The target was a heme-binding protein, possibly a single domain of it. Its site was a mostly helical surface with adjoining loops, carrying both hydrophobic and polar side chains.

Target sequence: MATLNLAEAEAILGGSKAKMVELGVKMSISVVDPRGDLITMCKMDGAPWRPPAVSRAKAVASASFEVASGALTDNSQAPIFRAFMAMEGGHMIPGQGALPVFRDGEIIGAVGGSGGTAQEDEDCARAGIEAAGFSASR

Starting binder, a 118-residue nanobody (VHH): EVQLVESGGGLVQPGRSLTLSCAASGFTIRDYAMGWYRQAPGKQRELVAAISSRLIYYADSVKGRFTISRDNAKNSIYLQMNSLRPEDTALYYCAAINIGPTESITYWGQGTQVTVSS

The two are predicted to dock like this:
């Protein structure tokens, strides 16, 4: 099963950057594989201090659970989810801004944004995924 | 309606093995984080093992002895318990929580008793 390669991740990033320009937001976007390993990232000039790390951590959450990272907001307090997050050593953030990437119903990576509003972060991730020809839903 | 039905508990001697099963109905387990909890008399309920998508968790007290697994075709999870000790004696519960944003409710089974004694 092929997961995202660098060329595909860069195409996603390009679509996300186009959306950031459209929205007038200064953000970071991270693209990870299904294991949460970083493939590529960008930080817009003038983006706030923490978005590179936060965008990656949201993407890791989406890759790990195969859902939008915002879907985890309400259930992040449950002992099962707290156990998984503690196991990941703080490299997972269950807040809105990231989406999983699917090809033919299989997870191939995830994309996370940070630096805009939570919805802007997610919109930029979705735009990148769709621009590259992938799906954010199974 | 969501239902979780545990089975496989019993009385066993120390060092022996048991397999617990939890059959789920009313939902597809792929969309849920699932786990096994246990509650010994006079103690708080504790999470023993959990499985969700690509993640598996074990409490330190059971690592290397217990294995959680799932079978999506049978809509079930299992807990293989090897090298059982008296301190593993507890009521074991299956639990499920939706990964999605539409609810944060944990669903519980009724539990199956495991007693480890001579």
């Amino acid at each position: 099963m092929a997961t995202l390669n660098l060329a595909e991740a860069e195409a996603i990033l390009g679509g996300s950057k186009a959306k950031m320009v459209e929205l007038g937001v200064k953000m970071s976007i991270s693209v990870v594989d299904p294991r949460g390993d970083l493939i590529t990232m960008c930080k817009m000039d003038g983006a706030p201090w923490r978005p590179p790390a936060v965008s990656r951590a949201k993407a890791v959450a989406s890759a790990s659970f195969e859902v939008a990272s915002g879907a985890l907001t309400d259930n992040s307090q449950a002992p099962i989810f707290r156990a998984f997050m503690a196991m990941e050593g703080g490299h997972m953030i269950p807040g809105q801004g990231a989406l999983p990437v699917f090809r033919d119903g299989e997870i191939i990576g995830a994309v996370g944004g940070s630096g805009g509003t939570a919805q802007e972060d997610e919109d930029c991730a979705r735009a990148g995924i769709e621009a590259a020809g992938f799906s954010a839903s199974r | 309606e969501v239902q979780l039905v545990e089975s496989g508990g019993g009385l066993v001697q120390p060092g022996r093995s048991l397999t617990l099963s939890c059959a789920a109905s009313g939902f597809t387990i792929r969309d849920y984080a699932m786990g096994w909890y246990r509650q010994a008399p006079g103690k708080q309920r504790e999470l023993v093992a959990a499985i969700s998508s690509r993640l598996i968790y074990y409490a330190d007290s059971v690592k290397g002895r217990f294995t959680i697994s799932r079978d999506n075709a049978k809509n079930s999870i299992y807990l293989q318990m090897n090298s059982l000790r008296p301190e593993d004696t507890a009521l074991y519960y299956c639990a499920a929580i939706n990964i999605g944003p539409t609810e944060s409710i944990t669903y519980w089974g009724q539990g199956t008793q495991v007693t480890v004694s001579s």

All structures and outcomes here were computed, with a prediction rather than an experiment deciding each comparison. Residues were numbered sequentially along each chain, not by an antibody scheme. Each mutant of the binder was compared with its parent sequence, the best design up to that point, and mutations were carried forward only where stated.

The first mutant changed G to I at position 100 in CDR3, where glycine had only grazed target A71 and N75. The mutation had no appreciable effect on predicted binding. I100 lay against target V67 and A71 while binder P101 shifted from target A71 to N75, suggesting a trade of contacts.

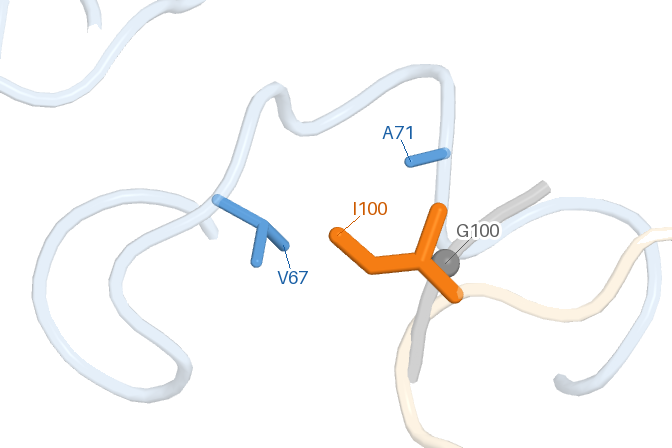
G to I at position 100, with the old side chain gray, the new one orange, and target V67 and A71 blue. In every panel, a dashed line is a polar contact in that particular model; the description keeps to bonds found in a majority of the models.

L to I at position 55 in CDR2 came with I to M at position 99 in CDR3. L55 had contacted target S64, F65, F84 and M87; I99 had contacted target F65 and V67, its backbone hydrogen-bonding to N75. The pair was likely detrimental to binding. I55 lost target S64, and M99 reached F81 but gave up V67 and the hydrogen bond. Either mutation could have been responsible.

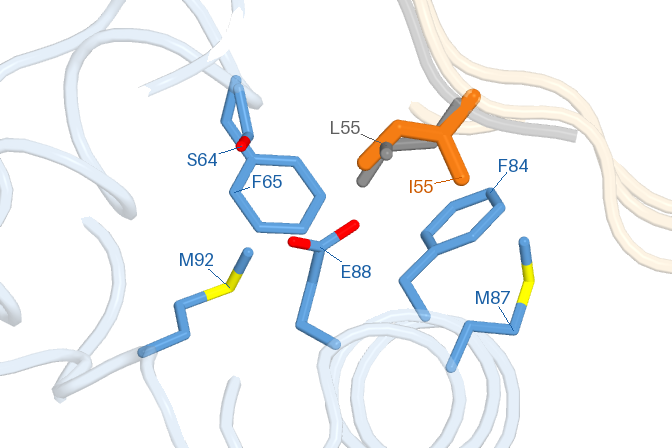
L to I at position 55, with target S64, F65, F84 and M87.

G to P at position 100 replaced the glycine near target A71 and N75 with a rigid ring. With proline in place, the modelled binder appeared to match the parent sequence. P100 just brushed target A71, and the loop apparently did not need glycine's flexibility.

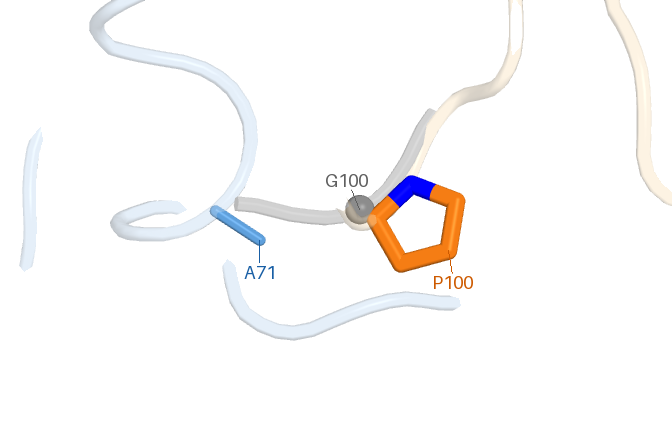
G to P at position 100, beside target A71.

L to D at position 55 altered the side chain resting on target S64, F65, F84 and M87. The predicted advantage went to the parent sequence by a wide margin. The mutant could not be placed reliably, probably because a charge was costly to bury in this largely hydrophobic patch.

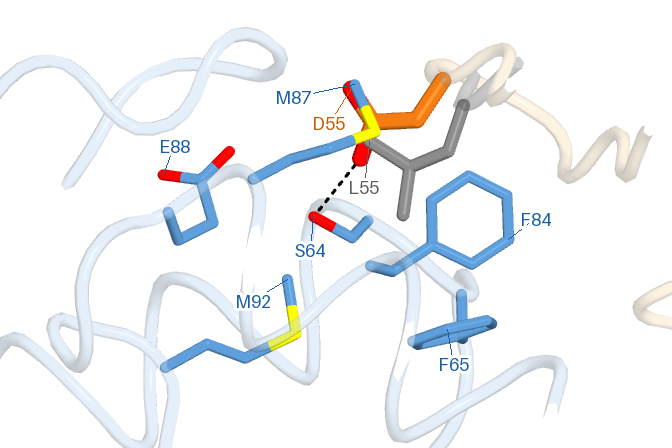
L to D at position 55, among target S64, F65, F84 and M87.

S to M at position 52 in CDR2 accompanied P to W at position 101 in CDR3. The serine had touched target F65 and F84, and the proline target A71. The prediction amounted to a large loss for binding. No dependable arrangement emerged; either larger side chain might have crowded the interface.

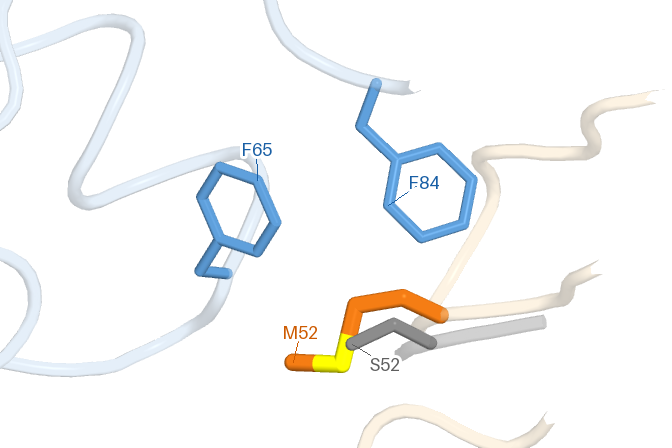
S to M at position 52, with target F65 and F84.

I to Y at position 97 and P to I at position 101 changed CDR3 residues that had contacted target F81 and A71, respectively. This sequence was predicted to bind more loosely. Y97 met target A78 and I80 instead, I101 grazed D74, and binder I99 lost its hydrogen bond to target N75. The loop may have sat less well, through either change.

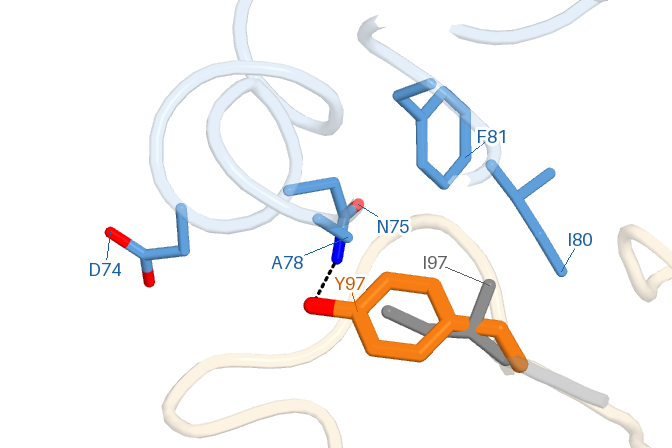
I to Y at position 97, near target A78, I80 and F81.

S to I at position 104 enlarged a CDR3 residue lying against target D74 and N75. It greatly weakened predicted binding. No reliable complex resulted, perhaps because a branched hydrophobic group fitted poorly against this polar stretch.

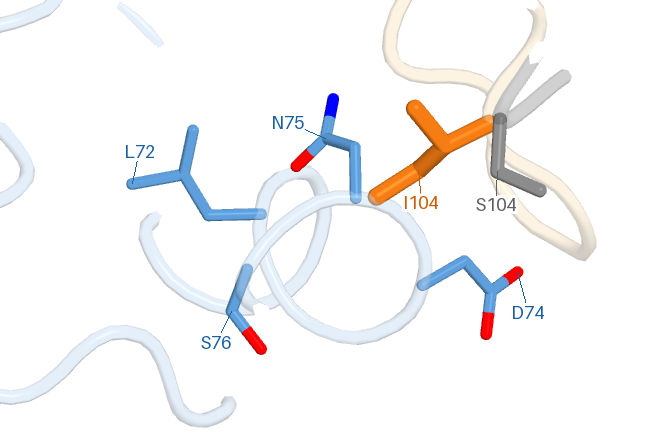
S to I at position 104, laid onto the parent's pose, with target L72, D74, N75 and S76.

I to T at position 97 and P to A at position 101 put smaller residues where the originals had met target F81 and A71. Together they were likely neutral for binding. T97 kept target F81, and binder I99 lost its hydrogen bond to target N75. New packing of binder A33 and I99 against target I80 and F81, respectively, may have compensated.

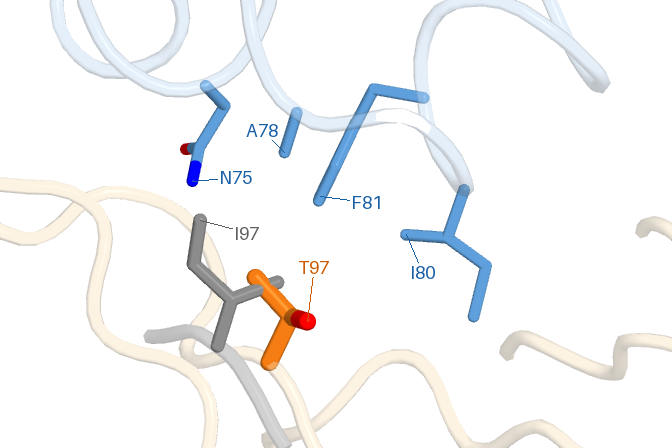
I to T at position 97, with target N75, A78, I80 and F81.

Y to I at position 57 removed a CDR2 ring that had covered target A83, F84 and M87. With isoleucine there, the modelled binder fell far short of the parent sequence. Its placement was uncertain, but isoleucine plausibly lacked the reach and flat surface to span that patch.

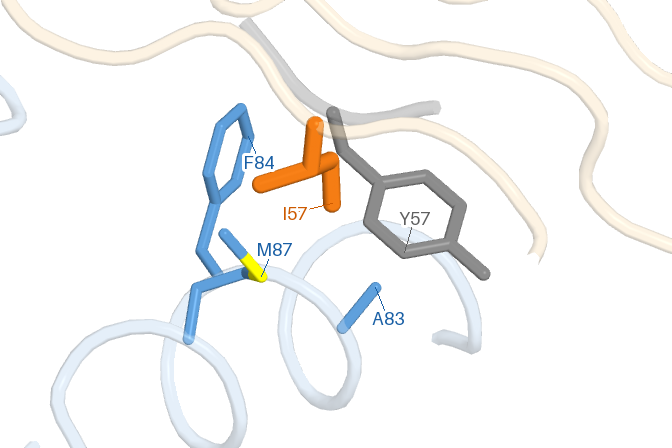
Y to I at position 57, facing target A83, F84 and M87.

I to F at position 99 replaced the side chain touching target F65 and V67. The computed comparison favored the parent sequence. F99 kept both contacts and added target L72 and F81, while binder P101 lost target A71. The contacts alone did not explain the decline.

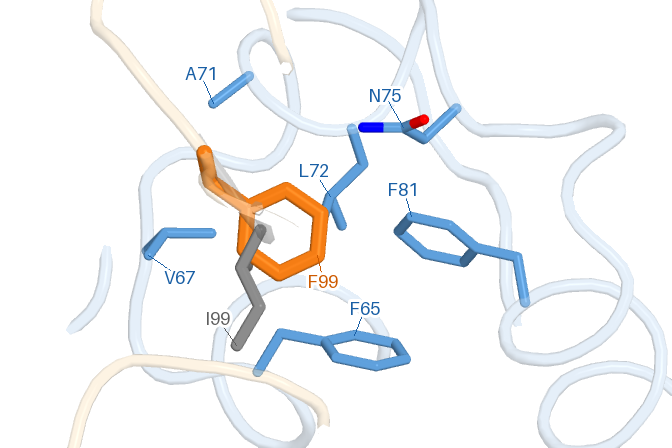
I to F at position 99, with target F65, V67, L72 and F81.

S to A at position 52 was paired with P to A at position 101. The serine had faced target F65 and F84, and the proline target A71. The prediction read as a gain for binding, and both mutations entered the parent sequence. A52 kept both phenylalanines, and binder R54 gained a salt bridge to target E66 and a hydrogen bond to the backbone of A63. Removing a hydroxyl beside aromatic rings may have helped, though neither mutation was tried alone.

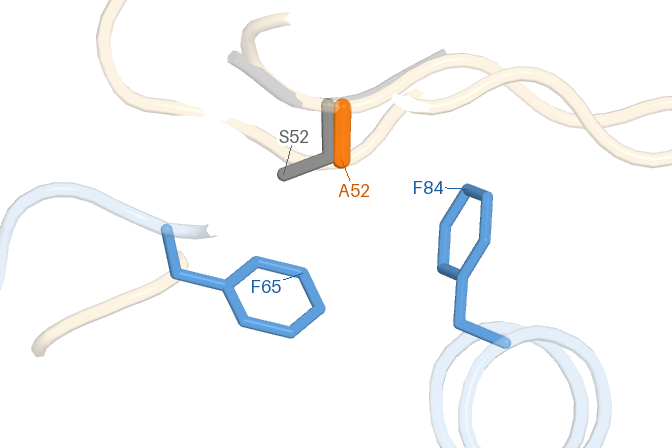
S to A at position 52, beside target F65 and F84.

S to G at position 104 removed a side chain that now hydrogen-bonded to target N75. The sequence was predicted to bind about as tightly as before. G104 bonded to the same residue through its backbone, which apparently made the hydroxyl dispensable.

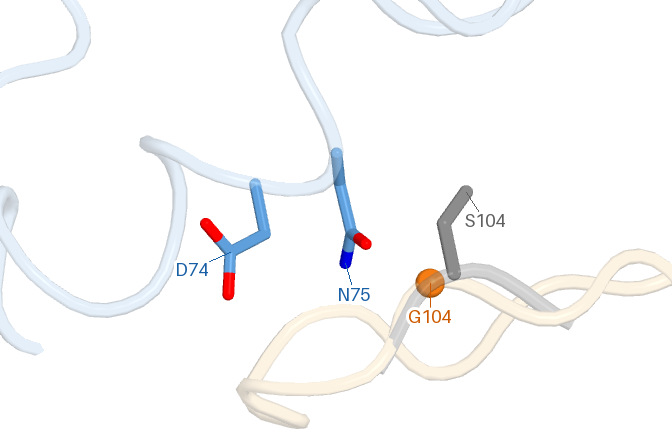
S to G at position 104, with target D74 and N75.

I to T at position 97 came with E to T at position 103, also in CDR3. I97 had contacted target N75 and F81, while E103 had skimmed D74 and N75. The pair left predicted binding essentially unchanged. T97 retained target F81, and the backbone hydrogen bond to target N75 passed from binder I99 to G100, suggesting a loop with comparable alternative contacts.

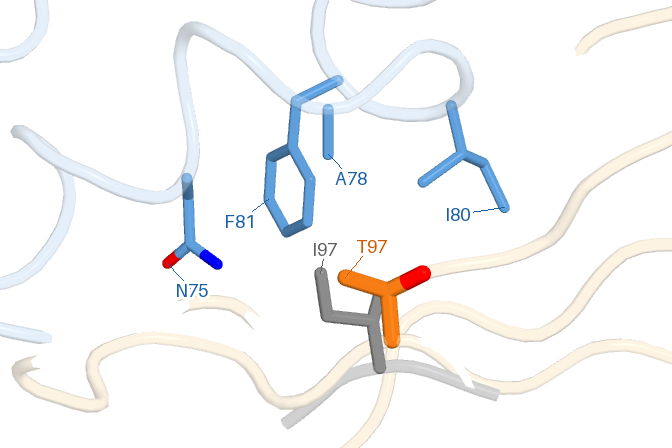
I to T at position 97, near target N75 and F81.

R to D at position 54 reversed a CDR2 charge. The arginine had formed a salt bridge with target E66 and hydrogen bonds to the backbone of P34 and A63. The mutation was likely harmful to binding. D54 held no lasting contact and may have been repelled by target E66.

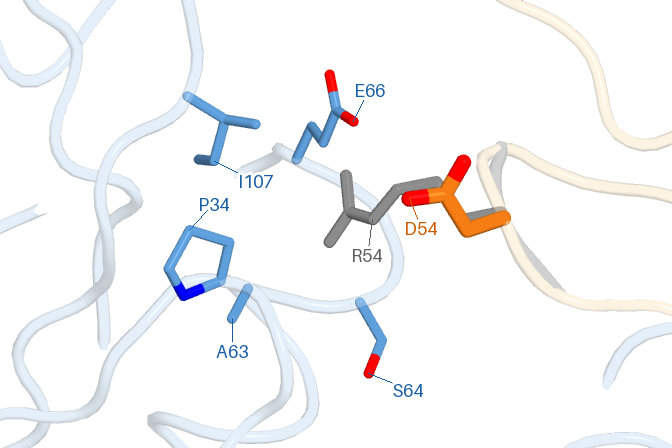
R to D at position 54, with target P34, A63 and E66.

N to E at position 98 changed a CDR3 residue whose backbone hydrogen-bonded to target N75. With glutamate in place, the binder was predicted to outbind the parent sequence, and the mutation was kept. E98 preserved that bond, binder G100 replaced I99 as another partner of target N75, and binder S104 gained a hydrogen bond to the backbone of target D74. The benefit seemed indirect, perhaps through the seating of the loop.

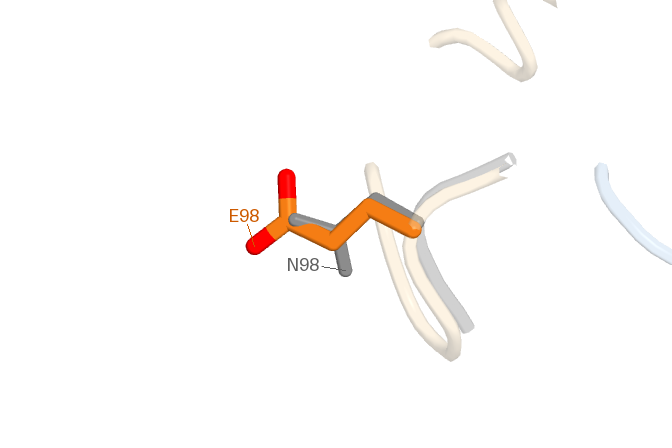
N to E at position 98, with no target residue close enough to be drawn.

A to V at position 50 in CDR2 accompanied I to L at position 99. A50 had touched target I80 and F84, and I99 target F65 and V67. The parent sequence held a large predicted advantage. The mutant had no trustworthy placement; extra bulk at position 50, altered branching at 99, or both might have spoiled the fit.

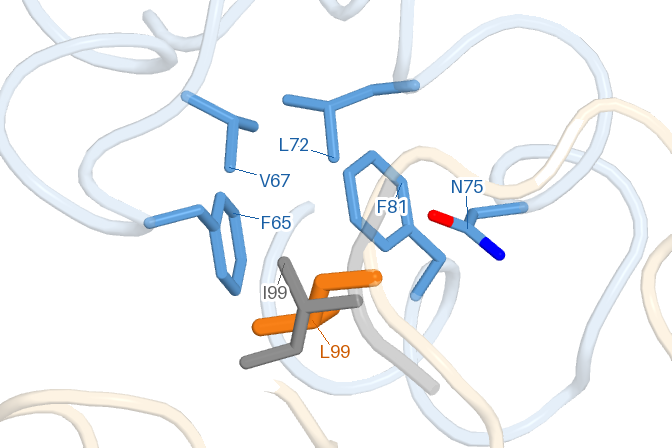
I to L at position 99, with target F65, V67 and F81.

I to Y at position 56 in CDR2 came with S to R at position 104. I56 had grazed target F84 and M87, while S104 had hydrogen-bonded to target D74 and N75. The computed result was a loss for binding. Y56 remained peripheral, and R104 lay against target Q77 without those hydrogen bonds, a plausible cause that this pair could not isolate.

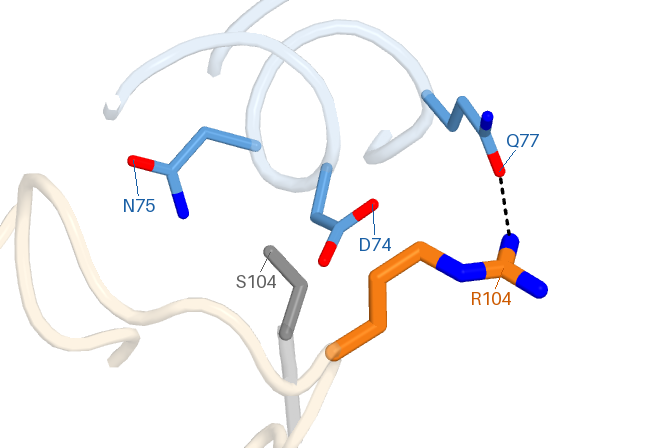
S to R at position 104, with target D74, N75 and Q77.

S to N at position 53 lengthened a CDR2 residue that had hydrogen-bonded to target E66 and the backbone of S64. This sequence was predicted to bind more tightly and became the parent sequence. N53 kept the bond to target S64 and rested against E66, while binder L55 reached target M92, suggesting a closer fit of CDR2.

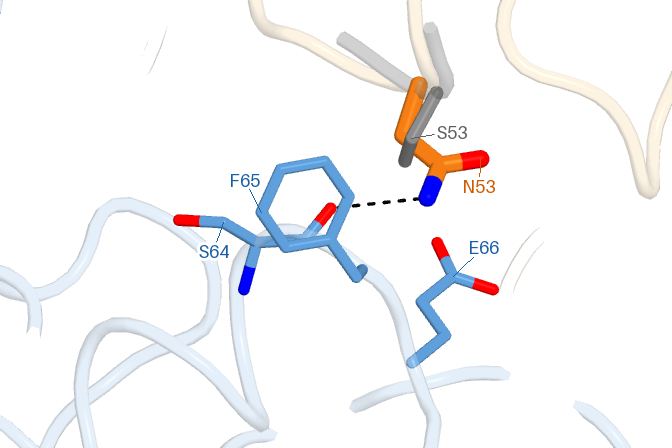
S to N at position 53, with target S64, F65 and E66.

The best design overall combined S to A at position 52, S to N at position 53, N to E at position 98 and P to A at position 101. Its predicted binding was far better than that of the starting design, and its interface was modelled with confidence.

Final sequence: EVQLVESGGGLVQPGRSLTLSCAASGFTIRDYAMGWYRQAPGKQRELVAAIANRLIYYADSVKGRFTISRDNAKNSIYLQMNSLRPEDTALYYCAAIEIGATESITYWGQGTQVTVSS

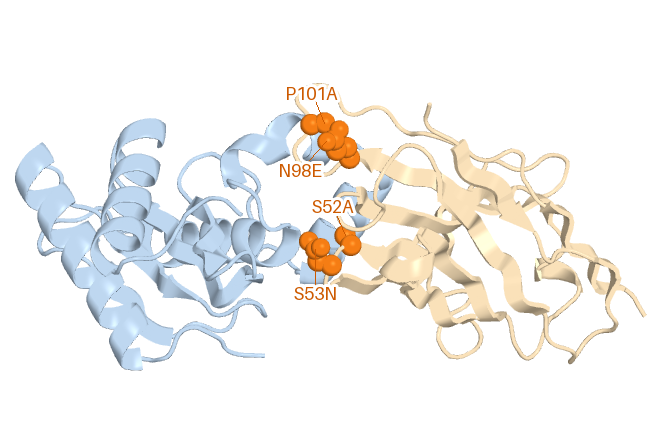
The final complex, with the target pale blue, the binder pale orange, and side chains that differ from the start as orange spheres.

The predictions favored a closely fitted hydrophobic face over target F65, I80, F81 and F84. On the binder, that meant leucine at 55, an aromatic ring at 57, isoleucine at 99 and probably small residues at 50 and 52, with framework Y37 and L47 covering target I80. They also favored hydrogen bonds alongside it: asparagine at 53 for target S64, and the backbone of E98 and G100 with a small residue at 104 for target D74 and N75. Arginine was preferred to aspartate at 54, although it was not among the final contacts. Position 100 was tolerant, and 97 accepted threonine in paired mutations.

The changes to avoid were negative charge at binder positions 54 and 55, loss of the ring at 57, phenylalanine at 99 and bulk at 104. Larger residues at 50 and 52 were suspect too, though they were tried only alongside other mutations.